# Mutating a minibinder against a DUF4065 domain-containing protein

The target was a DUF4065 domain-containing protein from Cytophagales.

Target sequence: MLGSTQSRKTKELILYIANRLSSKNNYGLTLLNKSLYFIDSISYLKRGKGISNFTYVKQTFGPTPEPRQFLFLRDTMVASGDIEITESEFFGRLQKRFVARREPEVDVFNVEEIIIIDDVLSNIEDFTGAQISEMSHEFPAWKAAADREELPLFTFLLSSKTPTESDIEWAKAAIEECIE

Starting binder sequence: MMTNYQLAAELLKFISERLHRGYREGDEEAIEALEKLNMLVNVAFSADDQEFLQKLYEKYVERFKR

Co-folded model of the target and the binder:
Amino acid sequence: MLGSTQSRKTKELILYIANRLSSKNNYGLTLLNKSLYFIDSISYLKRGKGISNFTYVKQTFGPTPEPRQFLFLRDTMVASGDIEITESEFFGRLQKRFVARREPEVDVFNVEEIIIIDDVLSNIEDFTGAQISEMSHEFPAWKAAADREELPLFTFLLSSKTPTESDIEWAKAAIEECIE
Amino acid sequence: MMTNYQLAAELLKFISERLHRGYREGDEEAIEALEKLNMLVNVAFSADDQEFLQKLYEKYVERFKR
């Protein structure tokens, strides 16, 4: 049945990612979840909004779609036959995989959204779930948030980069100006 | 009481919303100011400087709440 535009984009985004990554041995639920987070975060930085309607929270393996929201969508997509969930072994660990059972309807995305999606996926598709999870642990927002606390997309602006001495010097001068 | 993360998040919300407006309107002065503010927030946050984050929050977020 018809859903909201954002809900349609979210479903099609999952299908897009699953369809793109399904041939990769490294593909499982962790890589899917991080793809969603990075796509929405980069979209937010570039356009002021995510592509999906997911809320993200801190979990052990990094920023993750809010579980109630994610599981509801998953169950809906399984019931409609849009996806199948399979399990596979990768280096002795079980991975759940979302397998697309139809092509995504890409016309729900505009050109800028497609460019963002493709760019993010091209940059991360060769990482294992463990590698991408470890990378996401370096995000200052994830480090600082409490367990299961929301990670709004704009917190992606917090840099994992160590400030240079030039950055610190500039900030000290700026602090003195703010105080006055 | 807000944590350093919560203070930074509110500041980043303020910054990102206005950066996008600046880009759309071609407001180079606003963009430059907001990029400097973003750097201040990042430095204060990485230094765990709650007092400075609080001052920035009061100056930029509380003043512009409507």

Every structure and binding outcome described here came from computation rather than experiment.

Design 1. The F52S variant was predicted to bind the target more tightly than the starting binder. Phe52, in binder helix 3, had rested against target Ile175, and the much smaller serine kept that contact. Binder Leu40 now reached Ile175 too, so removing the bulky ring may have let helix 2 settle more closely onto this hydrophobic surface. This design became the incumbent, the best so far and the basis for further mutations.

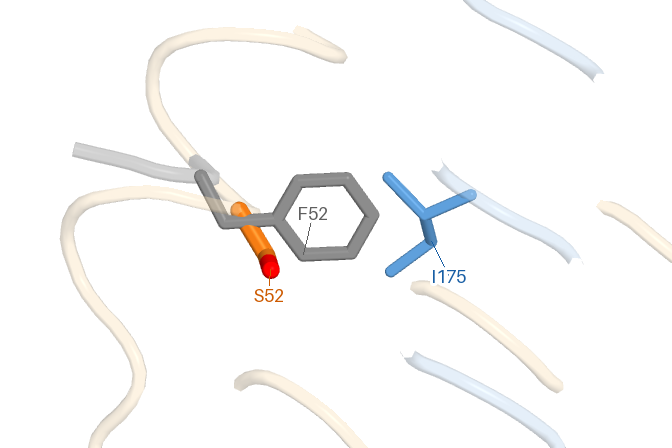
F52S beside target Ile175, with the old side chain in gray, the new one in orange and the target in blue. The close-ups each come from a single predicted structure, whose polar contacts are dashed; the text counts only contacts that most of the models share.

Design 2. Together, Q6K and S46T rendered the modelled binder less sticky than the incumbent. In binder helix 1, Lys6 replaced glutamine's hydrogen bond to target Glu149 with a salt bridge. In helix 2, Thr46 lay against target Pro163, as serine had. Elsewhere, binder Asp49 lost its salt bridge to target Lys172. That loss may have outweighed the new charge pair, although neither mutation could be blamed individually.

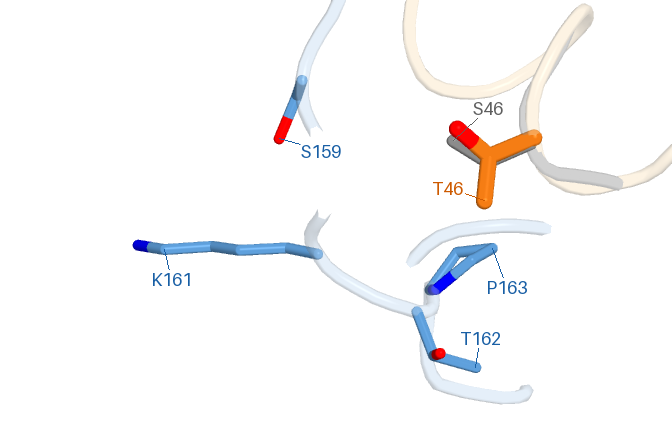
S46T with target Ser159, Lys161, Thr162 and Pro163.

Design 3. Scoring Y5W with L12I, both in helix 1, suggested far poorer predicted binding. Binder Tyr5 had nestled among target Ala141, Ala144, Ala145, Glu149 and Thr155 and hydrogen-bonded to the Glu150 backbone. Tryptophan reached target Leu158 but gave up Ala145, Glu149 and that bond. Binder Ile12 added target Phe154 to leucine's contacts, while binder Ser16 lost hold of target Tyr44. A larger ring or a differently branched side chain may have displaced the helix.

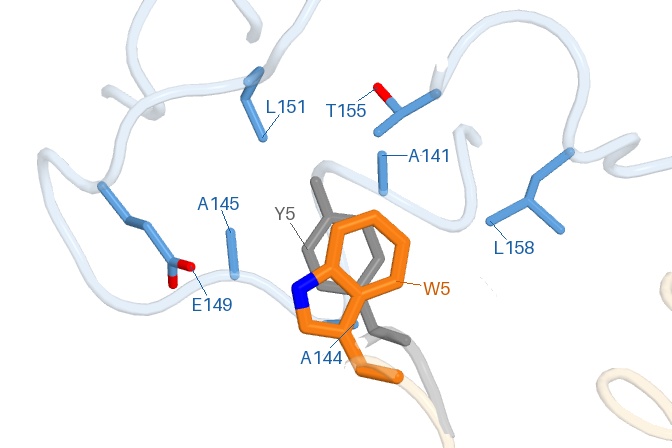
Y5W among target residues including Ala141, Ala144, Ala145, Glu149, Thr155 and Leu158.

Design 4. The variant carrying H20M and V43K was expected to bind far less tightly than the incumbent. His20, in binder helix 1, had hydrogen-bonded to the backbone of target Tyr44 and touched Arg47 and Gly48. Val43, in binder helix 2, had sat against target Ile168 and Ala171. The variant could not be placed reliably, leaving its contacts unknown. Putting a charge into a nonpolar patch was a plausible cost, but the methionine may also have contributed.

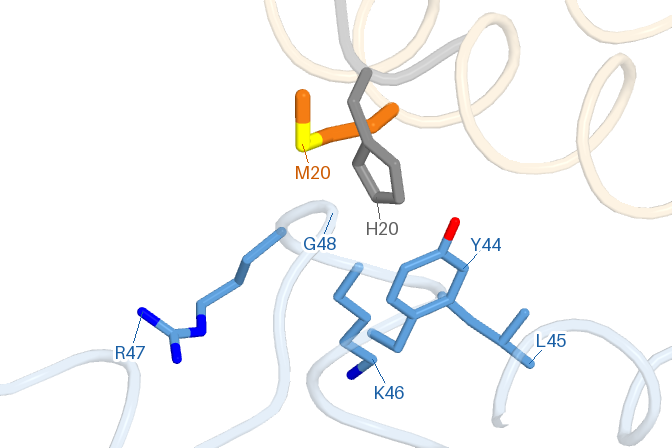
H20M with the target stretch from Tyr44 to Gly48.

Design 5. In the prediction, A8G made the binder less sticky toward the target. Ala8, in binder helix 1, had only grazed target Leu158, and glycine made no lasting contact. So small a contact explained little. Alanine favors helices, however, whereas glycine's flexible backbone pays more entropy to adopt one, so the mutation may have loosened a helix that presented several interface residues.

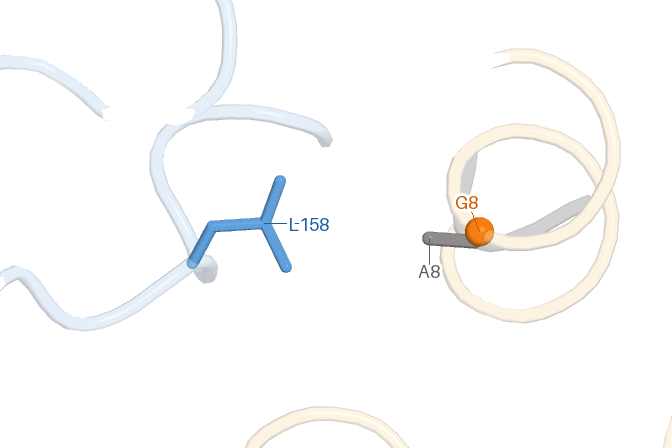
A8G next to target Leu158.

Design 6. Evaluating L12S with F45W suggested essentially unchanged predicted binding. Binder position 12 kept target Leu157 but exchanged Leu158 for Phe154. In helix 2, binder Phe45 had touched target Ala144 and Leu158, whereas tryptophan met Pro140 and hydrogen-bonded to the Ser159 backbone. Binder Tyr5 lost some contacts, but it and Ala8 now covered target Leu158, and binder Ile15 reached target Leu157. Gains and losses seemed to cancel, and the incumbent stayed.

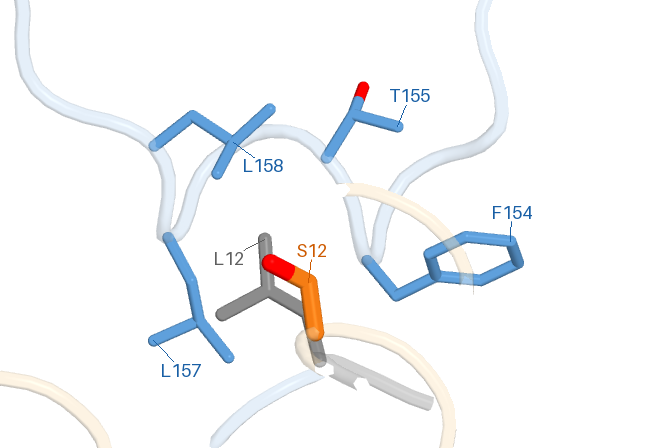
L12S with target Phe154, Thr155, Leu157 and Leu158.

Design 7. The D49N variant was computed to bind less tightly than the incumbent. Asp49, in a binder loop, had formed a salt bridge with target Lys172. Asparagine, similar in shape but neutral, found no steady partner. Binder Ala47, Lys55 and Lys59 also parted from target Ile168, Glu176 and Ile179, respectively. This single mutation suggested that the negative charge helped hold the surrounding region against the target helix.

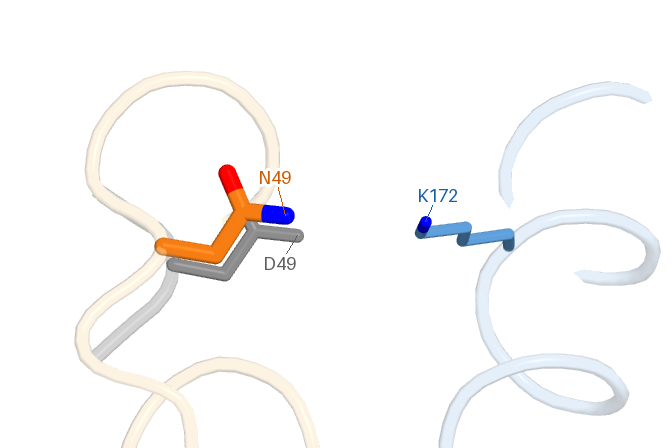
D49N with target Lys172.

Design 8. E17R and L56R left the modelled binder less sticky. Position 17, in binder helix 1, made no stable target contact before or after. Leu56, in binder helix 3, had leaned on target Ile175, and arginine did not. Binder Leu40 and Val43 also shed hydrophobic contacts, although binder Lys36 and Met39 gained others. A charged residue probably suited this nonpolar surface poorly, but an effect of the charge reversal at position 17 could not be excluded.

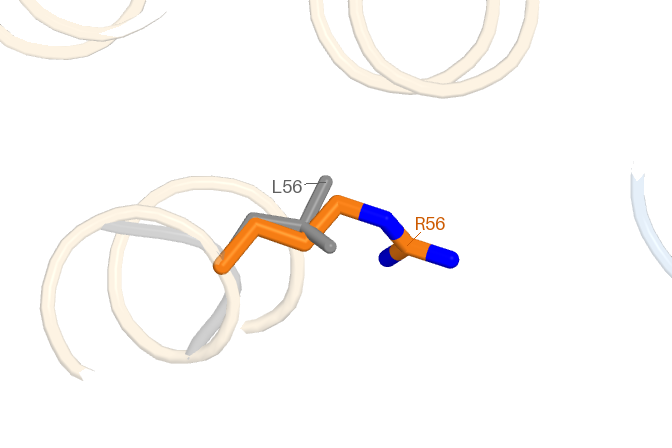
L56R, with the old binder overlaid on the new pose and no target residue near enough to draw.

Design 9. Scoring L12S with L40F pointed to poorer predicted binding. Binder Ser12 again exchanged target Leu158 for Phe154. In helix 2, binder Phe40 kept leucine's contacts with target Trp170, Ala171, Ala174 and Ile175 and added Cys178. Meanwhile, binder Tyr5 lost its hydrogen bond, and binder Phe45 and Ala47 lost packing. The larger ring may have gained local contact at the expense of overall fit, though its effect was not isolated.

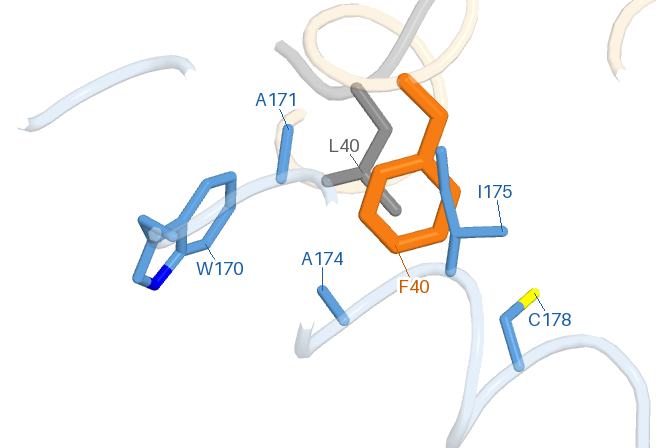
L40F among target Trp170, Ala171, Ala174, Ile175 and Cys178.

Design 10. The variant combining H20R and L40F was predicted to bind far less tightly than the incumbent. Binder Arg20 preserved histidine's interactions and also touched target Lys46, while binder Phe40 lacked leucine's contact with target Ala171. Binder Tyr5 and Ser16 both lost hydrogen bonds. Arginine brought positive charge close to target Lys46 and Arg47, so repulsion may have compounded an awkward fit at position 40.

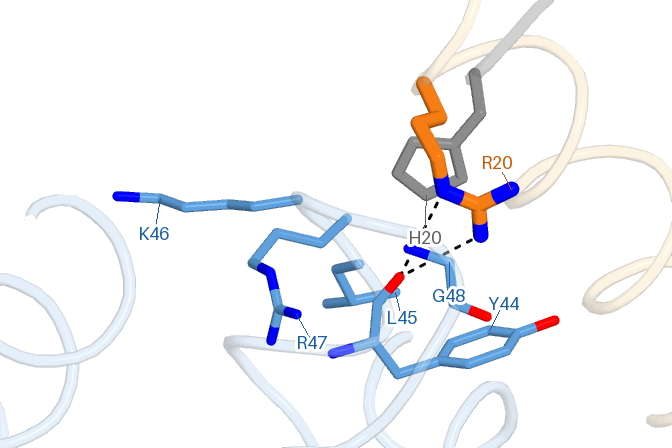
H20R beside target Tyr44, Leu45, Lys46, Arg47 and Gly48.

Design 11. As modelled, S16Q rendered the binder about as sticky as before. Ser16, in binder helix 1, had touched and hydrogen-bonded to target Tyr44. The longer glutamine lost the bond but spanned target Tyr44, Phe154 and Leu157, while binder Leu12 let go of target Leu157. Broader packing may have compensated for these losses, and the incumbent was retained.

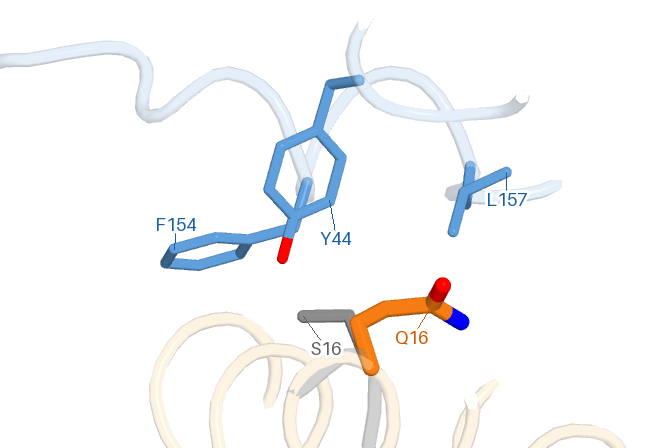
S16Q with target Tyr44, Phe154 and Leu157.

Design 12. Assessing N38S suggested little or no change in predicted binding. Asn38, in binder helix 2, had merely brushed target Leu157, and the shorter serine made no persistent contact. Exchanging one polar residue for another at the edge of the interface apparently cost little and offered little, so the mutation was not kept.

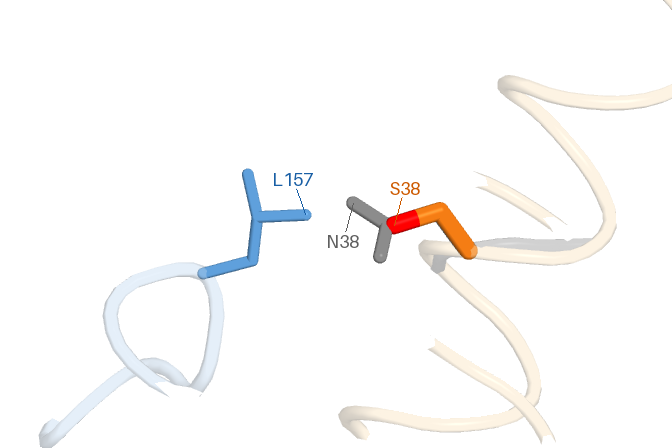
N38S near target Leu157.

Design 13. The L12K variant was expected to bind less tightly than the incumbent. Binder Leu12 had lain against target Leu157 and Leu158. Lysine kept both, reached Phe154 and hydrogen-bonded to the Leu157 backbone, and binder Ser46 gained a bond to the backbone of target Lys161. These added contacts did not explain the decline. Stripping water from a charged amine in a hydrophobic patch may have cost more than they returned.

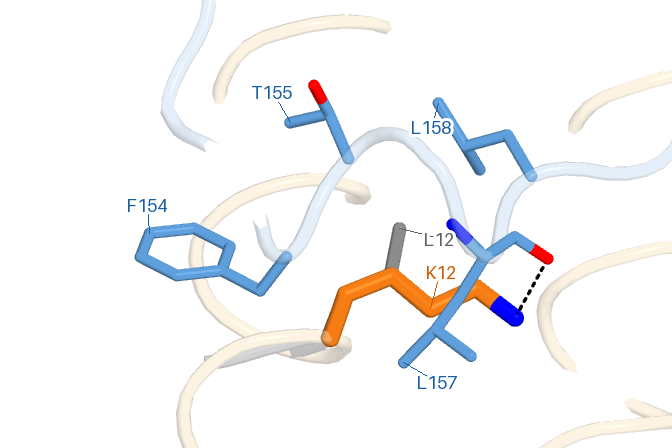
L12K among target Phe154, Thr155, Leu157 and Leu158.

Design 14. H20V and K55A made the modelled binder stickier toward the target. Binder Val20 stayed against target Arg47 and Gly48 without histidine's bond to Tyr44. In helix 3, binder Ala55 kept target Ile179 but gave up lysine's salt bridge to Glu176. Binder Asn38 and Val43 gained target Leu157 and Pro163, respectively, while binder Tyr5 lost its hydrogen bond and some packing. The contacts offered no clear explanation, though smaller side chains may have eased the fit. Both mutations joined F52S in the new incumbent, with the credit undivided.

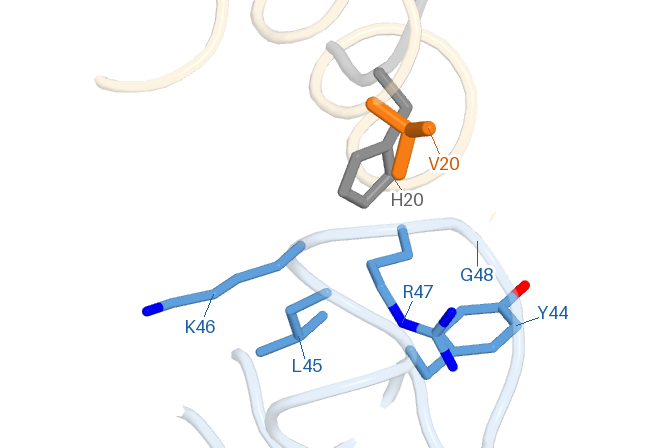
H20V alongside target Tyr44 through Gly48.

Design 15. Scoring S16W with N42Y indicated far poorer predicted binding. In the incumbent, binder Ser16 had lightly touched target Tyr44, Leu45, Phe154 and Leu157. Asn42, in binder helix 2, had hydrogen-bonded to the backbones of target Leu157 and Ser159 and rested on Leu158. No trustworthy arrangement emerged for the variant. The large aromatic rings may have crowded the interface, and tyrosine was unlikely to reproduce the bonds of asparagine's compact amide.

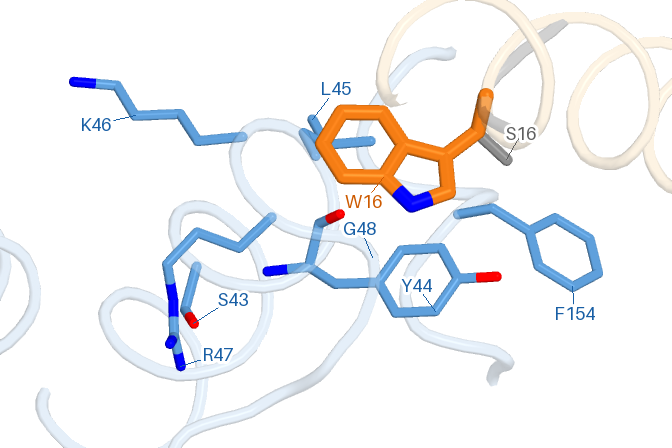
S16W, with the variant overlaid on the earlier design's pose, beside target Ser43 through Gly48 and Phe154.

Design 16. In the prediction, Y23R rendered the binder stickier than the incumbent. Tyr23, in binder helix 1, had skimmed target Leu45 and Lys46, and arginine skimmed only Leu45. Elsewhere, binder Tyr5 regained target Ala145, while binder Asn38 slipped off target Leu157. These small shifts did not account for the improvement. Y23R was carried forward into the new incumbent.

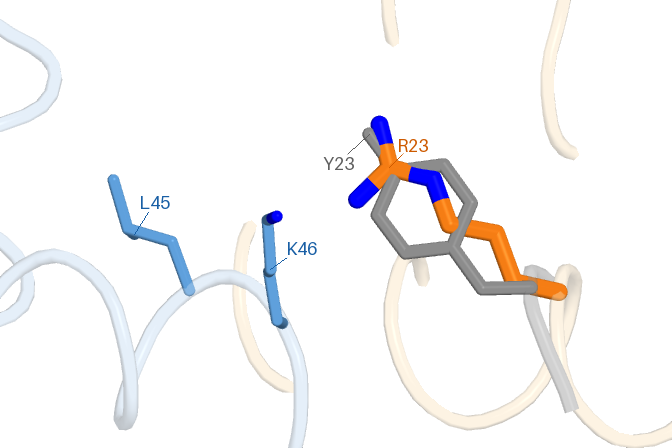
Y23R near target Leu45 and Lys46.

Design 17. Evaluating S16A suggested roughly unchanged predicted binding. Like serine, alanine at binder position 16 made only glancing contact with target Tyr44, Leu45, Phe154 and Leu157. The two side chains differ only by a hydroxyl, which therefore seemed to contribute little in this background. The incumbent kept its serine.

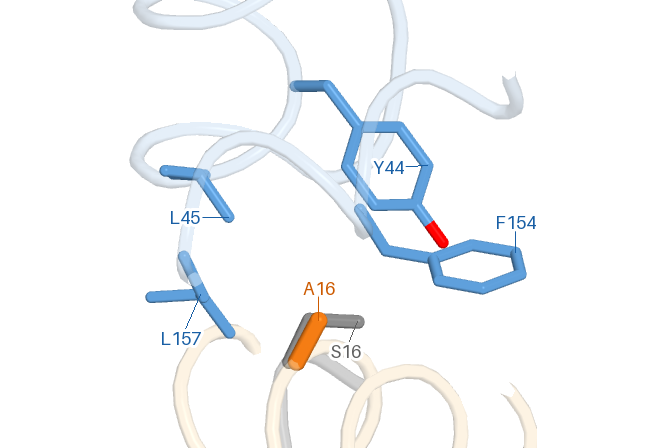
S16A with target Tyr44, Leu45, Phe154 and Leu157.

The best overall was design 16, which carried H20V, Y23R, F52S and K55A. It was predicted to bind far better than the starting binder, and its interface was modelled with confidence.

Final binder sequence: MMTNYQLAAELLKFISERLVRGRREGDEEAIEALEKLNMLVNVAFSADDQESLQALYEKYVERFKR

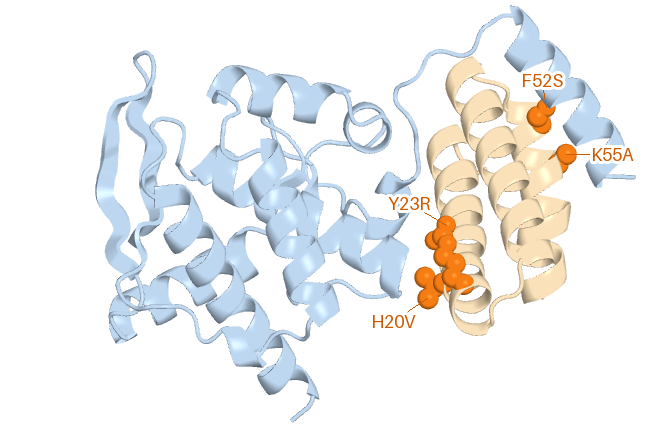
The whole final complex, with the target in pale blue, the binder in pale orange and side chains that differ from the start as orange spheres.

The predictions favored a binder that covered two largely hydrophobic target surfaces. On the first, binder Tyr5, Leu12, Lys13 and Phe45 met target residues from Ala141 to Leu158, with the amide of binder Asn42 bonding to the adjacent target backbone. On the second, aliphatic binder residues Leu40, Val43 and Leu56 lay along the target helix bearing Trp170, Ala171 and Ile175, supported by the negative charge of binder Asp49 opposite target Lys172. The favored binder also had a small residue at 52, arginine at 23 and, tested only together, valine at 20 with alanine at 55. Its position 16 tolerated glutamine or alanine, and 38 tolerated serine.

Single mutations argued against lysine at binder position 12, glycine at 8 and neutralizing Asp49. Paired mutations cautioned, less conclusively, against positive charge at 20, 43 or 56 and larger aromatics at 5, 16, 40 or 42. Overall, the predictions favored snug nonpolar packing and a well-placed salt bridge over simply adding bulk or hydrogen bonds.